The binder covers a mostly helical patch on a DUF5615 domain-containing protein from the Terrabacteria group, where aromatic and aliphatic side chains lie among positively charged ones.

Target sequence: MKRLLLDECVDWRLKRFFSPKYSVRAVHEMGWQGVRNGELLQLAAHSFDVLITVDKRLPEQHDVSQHSLSVVVIRAHNNRLATLALAVPHIEAKLEDLQQGEVLYVKLDENN

Starting minibinder sequence: NEEELLKEFKERALDIIYEEEEVSKKDLIEILVIIENGSKKEIAEELKKKKGEKMKKFLSKLRNLFEEFFGKDSEFSFPDQ

Predicted structure:
């Protein structure tokens, strides 16, 4: 069972749209609000397999390969819950093949 | 103003969507897209035409919320459940 963490800027209600075979938590449920990306990666690696974020700068500023988790970056026109929910099937299609230390980019087209 | 009320309505509607357990994820996503992207008029029209026995209770919650925020606007009356 992969353990997924929703970053602070990801609407926590997104957890409703993941398959029940995943354990999904939000940063606020862990008490990690305001934690900077480097510390967040260190903290999350203890309890989670995947960090889901909308911040493309996170893997640009931090070497994810040095951590025991992977990072999913959702790239979309906006970060509304509806937009992010449409990304979930695309994320789930790749979760089982995602290796620790990898970064996965999920890009949503405006016409999709 | 109306835009602030619509924003508040949408946030409350997202909580109703989040809590819903009997409606399929596909149907929830369809409603979610309408709620988040729609104008007041567009949301009312879609809520008015949506049907389904499994969705009946869920749609009633959304329609009741819409009426709570926008009241007795005769232009957007919903059919009785």
């Amino acid at each position: 069972m992969k353990r997924l963490l929703l970053d602070e800027c990801v609407d926590w209600r997104l957890k409703r749209f993941f398959s029940p075979k995943y354990s999904v938590r939000a940063v606020h449920e862990m008490g990690w609000q305001g934690v900077r990306n480097g510390e967040l990666l260190q903290l999350a690696a203890h309890s989670f397999d995947v960090l889901i974020t909308v911040d493309k700068r996170l893997p640009e500023q931090h070497d994810v390969s040095q951590h025991s988790l992977s990072v999913v970056v959702i790239r979309a026109h906006n970060n509304r819950l509806a937009t992010l929910a449409l990304a979930v099937p695309h994320i789930e299609a790749k979760l089982e093949d995602l290796q620790q230390g990898e970064v996965l980019y999920v890009k949503l087209d405006e016409n999709n | 103003n109306e835009e602030e009320l619509l924003k508040e309505f949408k946030e409350r509607a997202l909580d109703i969507i989040y809590e819903e357990e009997e409606v399929s994820k596909k149907d929830l996503i369809e409603i979610l897209v309408i709620i988040e992207n729609g104008s007041k008029k567009e949301i009312a029209e879609e809520l008015k035409k949506k049907k389904g026995e499994k969705m009946k209770k869920f749609l009633s919650k959304l329609r009741n919320l819409f009426e709570e925020f926008f009241g007795k606007d005769s232009e957007f009356s919903f059919p009785d459940q």

All structures and changes in binding described here are computed, and none has been checked by measurement. Each mutant is compared with the baseline, the best design so far.

Problem: What does E to Q at position 36, in the binder's second helix, do?

Solution: The predicted effect is negative. Both side chains lie against target R80, L81 and A82 and hydrogen-bond to the backbone of the latter two. The contacts alone do not explain the loss, though a charged carboxylate may accept those bonds better than an amide.

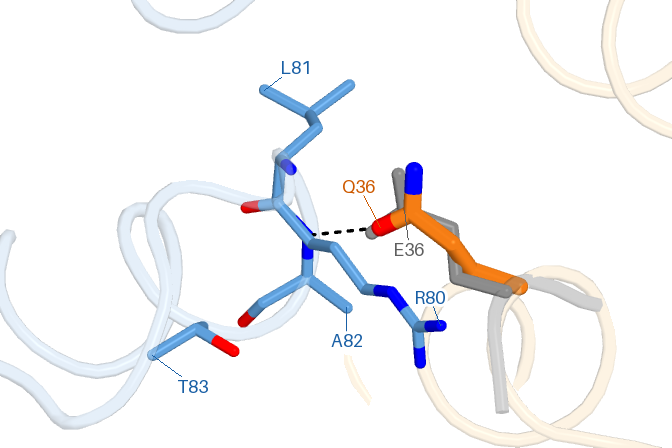
E to Q at position 36 beside target R80, L81 and A82, with the old side chain gray, the new one orange and target residues blue. Each close-up shows one of several predicted models, with close polar atoms joined by dashes; the text counts only contacts that most of the models share.

Problem: How does L to D at position 14, in the first helix, fare?

Solution: Its predicted effect is strongly negative. Leucine rests against target R13 and L81, whereas the mutant cannot be placed reliably on the target. Burying a charge in this partly nonpolar spot is probably costly.

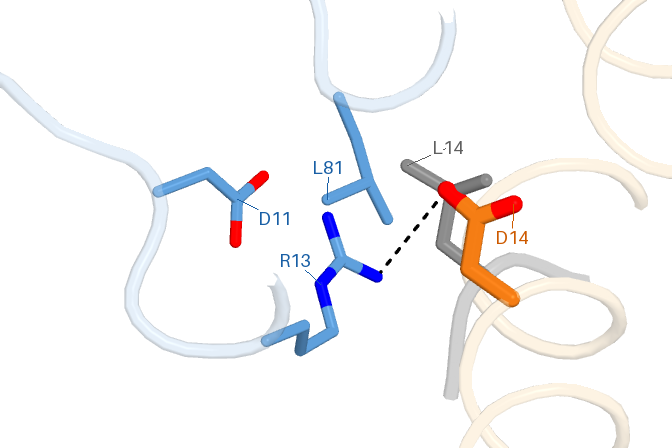
L to D at position 14, near target D11, R13 and L81.

Problem: What follows from N to F at position 37, in the second helix?

Solution: A large negative effect is predicted. Asparagine hydrogen-bonds to target R80, which a phenyl ring cannot do in the same way. No dependable complex emerges, perhaps because of the lost bond or the added bulk.

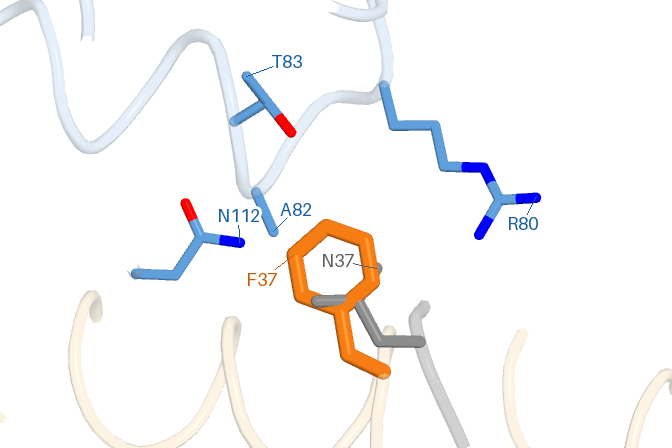
N to F at position 37, with target R80, A82 and T83.

Problem: What about L to Y at position 14?

Solution: The predicted effect is sharply negative. Leucine's fit against target R13 and L81 gives way to an uncertain binding arrangement. Tyrosine's rigid, hydroxyl-bearing ring may be too large for the space.

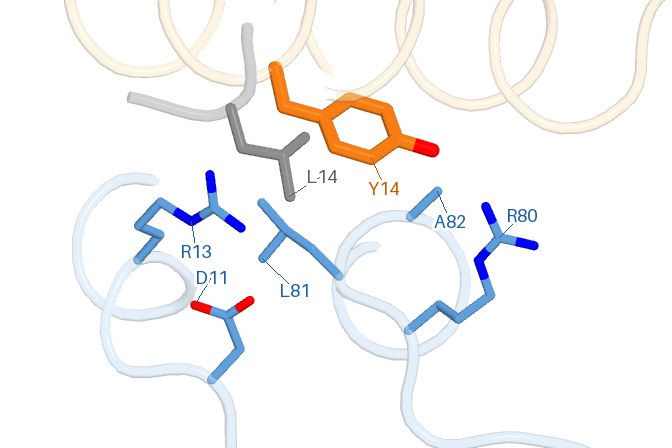
L to Y at position 14, among target R13, R80 and L81.

Problem: How does the second helix take K to R at position 25?

Solution: The effect is predicted to be negative. Lysine touches target F17 and hydrogen-bonds to the F18 backbone, despite the like charge of target R16 nearby. Arginine bonds to the F17 backbone instead, touches target F17, F18 and S19, and forms a salt bridge with target E92. Binder I17 also reaches F17, and binder V33 replaces I29 against target L86. These added contacts leave the decline unexplained.

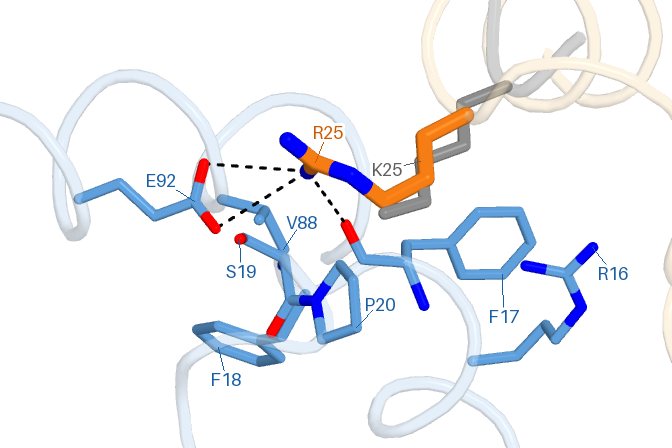
K to R at position 25, alongside target R16, F17, F18, S19 and E92.

Problem: What happens with D to N at position 15, in the first helix?

Solution: The predicted effect is positive, and this mutant becomes the baseline. A salt bridge with target R13 turns into a hydrogen bond. The neutral amide may keep a useful link while being easier to strip of water.

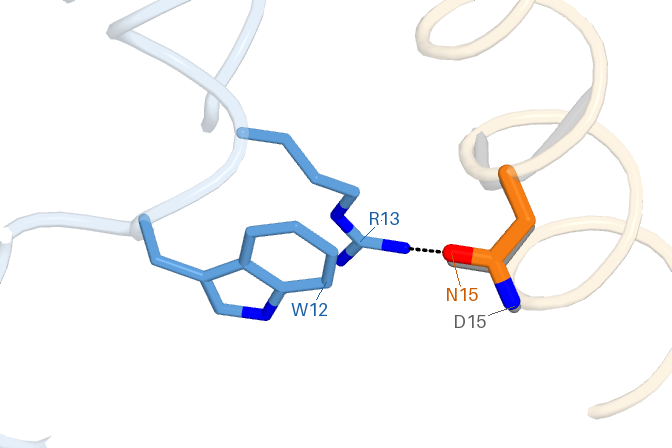
D to N at position 15, next to target W12 and R13.

Problem: What does L to M at position 14 bring?

Solution: It brings a strongly negative predicted effect. Methionine is hydrophobic too, yet the mutant has no trustworthy placement. Together with the aspartate and tyrosine results, this suggests that leucine's branched shape matters, either beside target R13 and L81 or within the binder's own fold.

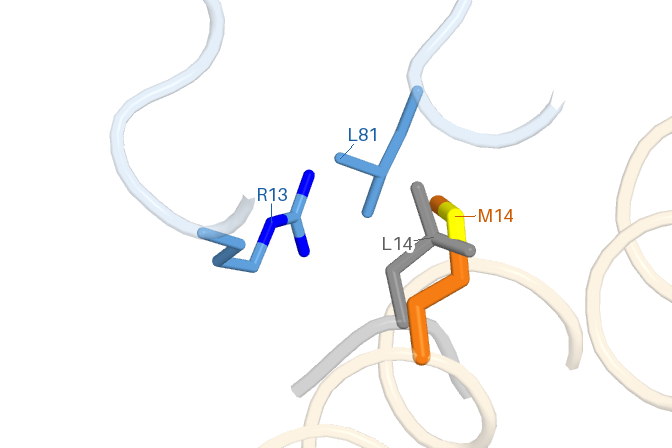
L to M at position 14, with target R13 and L81.

Problem: How does L to I at position 32, in the second helix, compare?

Solution: The predicted effect is about neutral, so leucine stays. Either isomer nestles against target F17, L81 and A82. Binder K25 gains a hydrogen bond to the F17 backbone, without evident benefit.

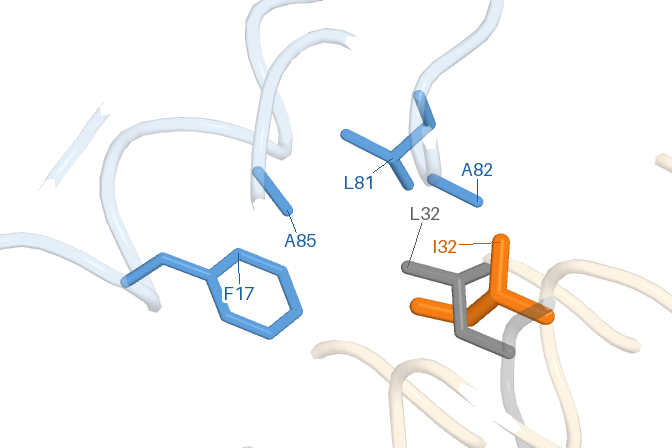
L to I at position 32, facing target F17, L81, A82 and A85.

Problem: What comes of E to N at position 36?

Solution: The predicted effect is negative and large. Glutamate reaches the backbone of target L81 and A82, but how this mutant would sit is unclear. Asparagine drops the charge, as glutamine does, and is also shorter, so reach probably matters as well.

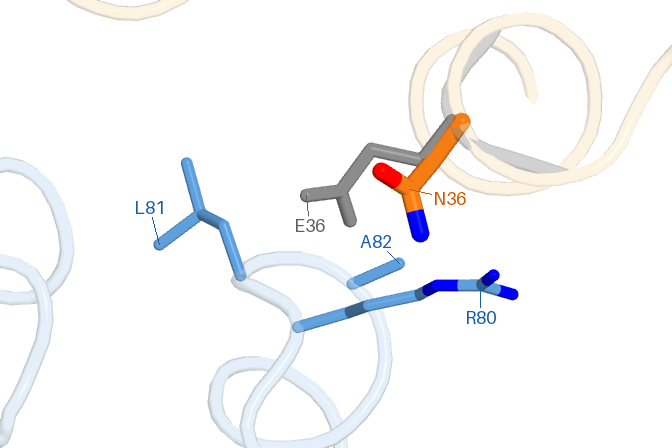
E to N at position 36, overlaid on the earlier design's pose near target R80, L81 and A82.

Problem: What does D to N at position 80, in the binder's tail, do?

Solution: Essentially no change is predicted, and the baseline stands. Neither residue keeps in touch with the target, so this charge seems to matter little.

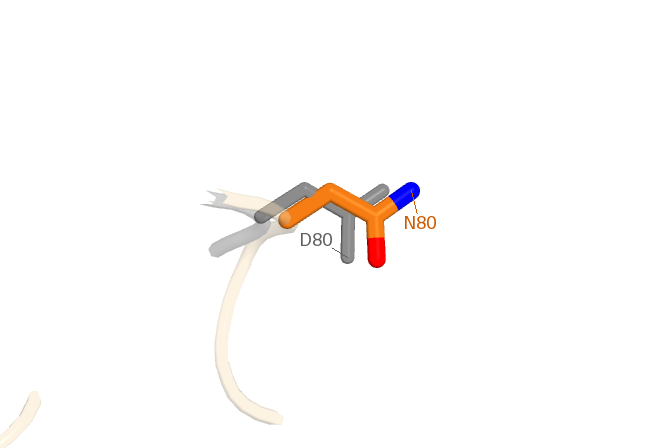
D to N at position 80, with no target residue near enough to show.

Problem: How does L to A at position 32 turn out?

Solution: A strongly negative effect is predicted. Leucine spans target F17, L81 and A82, while the mutant yields no reliable complex. A lone methyl group likely leaves this hydrophobic patch underfilled.

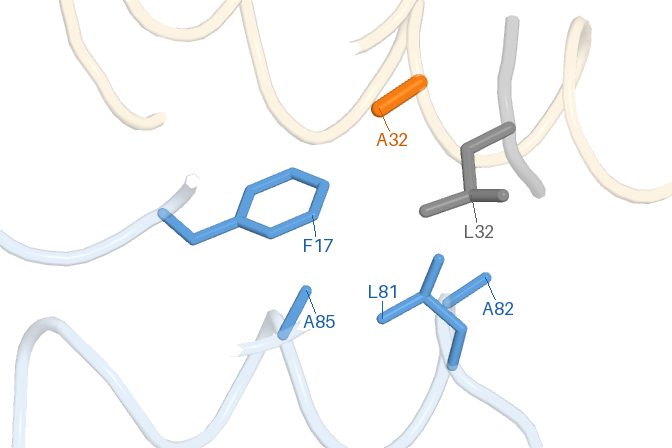
L to A at position 32, opposite target F17, L81, A82 and A85.

Problem: What follows from V to G at position 33, in the second helix?

Solution: Here the predicted effect is positive, and G33 joins N15 in the baseline. Valine presses on target A82, which glycine only grazes. Relative to the previous baseline, binder Y18 gains contact with target K15, and binder K25 bonds to the target F17 backbone. Removing bulk may let the helix settle better, despite glycine's usual cost to helix stability.

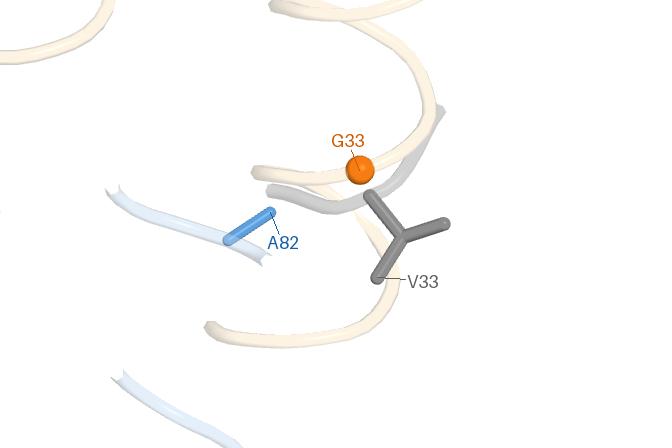
V to G at position 33, beside target A82.

Problem: What does L to I at position 32 do on this baseline?

Solution: Its predicted effect is now positive, and the mutation is carried forward. Isoleucine keeps leucine's contacts with target F17, L81 and A82, while binder L28 reaches F17 and binder I29 reaches A82. Binder L14 lets go of target L81, Y18 of target K15, and K25 of the target F18 backbone. The same mutation is neutral beside V33, so the neighboring glycine may make room for isoleucine's different branching.

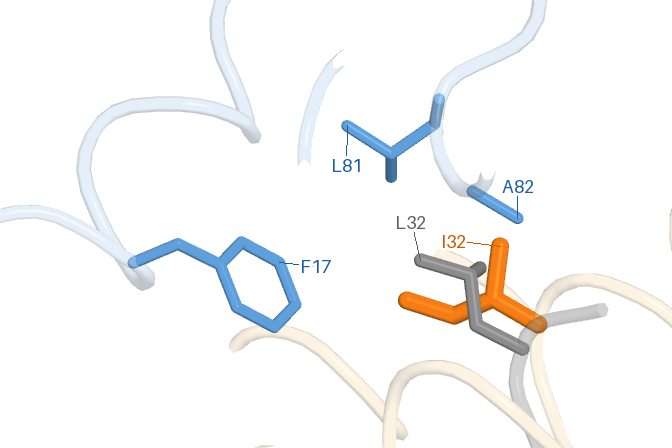
L to I at position 32, with target F17, L81 and A82.

Problem: What about I to V at position 31, in the second helix?

Solution: The predicted effect is roughly neutral, and isoleucine remains. Neither side chain makes lasting contact with the target, which probably explains why one carbon fewer is tolerated.

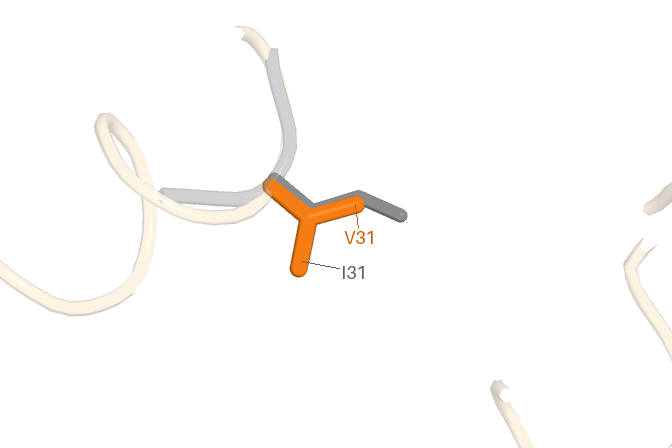
I to V at position 31, with no target residue within drawing range.

Problem: How does L to Q at position 28, in the same helix, fare?

Solution: This mutation has a negative predicted effect. Leucine leans on target F17, whereas glutamine scarcely meets it, and a polar amide is presumably a poorer partner for the ring. Target R16 also trades its hydrogen bond to the backbone of binder E20 for a salt bridge with binder E21.

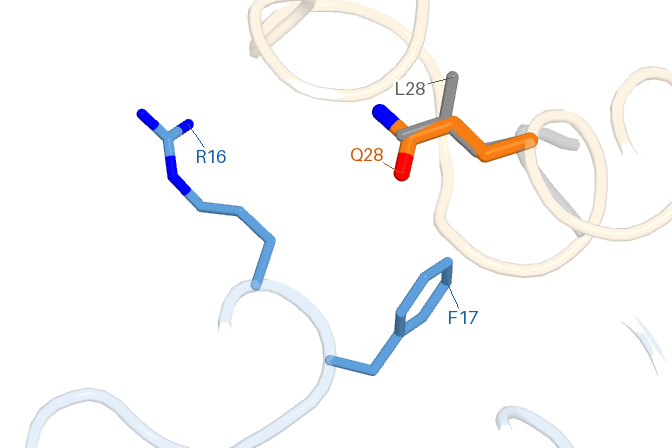
L to Q at position 28, near target R16 and F17.

Problem: What happens with K to P at position 40, in the third helix?

Solution: The prediction is close to neutral, so the mutation is not kept. Neither residue engages the target consistently. Proline often disrupts helices but appears tolerated here.

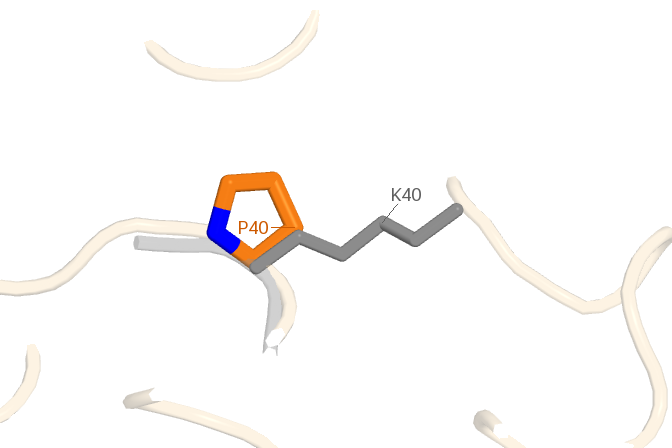
K to P at position 40, with no target residue close enough to appear.

The best design combines D to N at position 15, V to G at position 33 and L to I at position 32. Against the start, the predicted effect is strongly positive, and the interface is modelled with confidence.

Final sequence: NEEELLKEFKERALNIIYEEEEVSKKDLIEIIGIIENGSKKEIAEELKKKKGEKMKKFLSKLRNLFEEFFGKDSEFSFPDQ

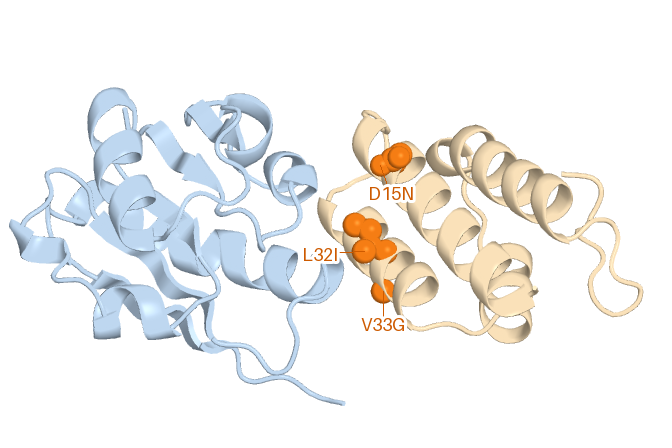
The final complex, with the target pale blue, the binder pale orange and the side chains that differ from the start as orange spheres.

For this target, the predictions favor aliphatic binder residues L28, I29 and I32 over the patch formed by target F17, L81, A82, A85 and L86, with glycine at position 33 alongside. Around that core they favor leucine at 14 and asparagine at 15 against target R13, a long carboxylate at 36 for the L81 and A82 backbone, and hydrogen-bonding asparagine at 37 for target R80. At 25, lysine is preferred to arginine. Binder E11, Y18 and E20 engage the target's W12, R13 and R16 stretch, although they, like I29, go untested.

The predictions disfavor replacing L14 with aspartate, tyrosine or even methionine, shrinking 32 to alanine, putting an amide at 28 or 36, and placing phenylalanine at 37. The mutations tried away from the interface, at 31, 40 and 80, make little predicted difference.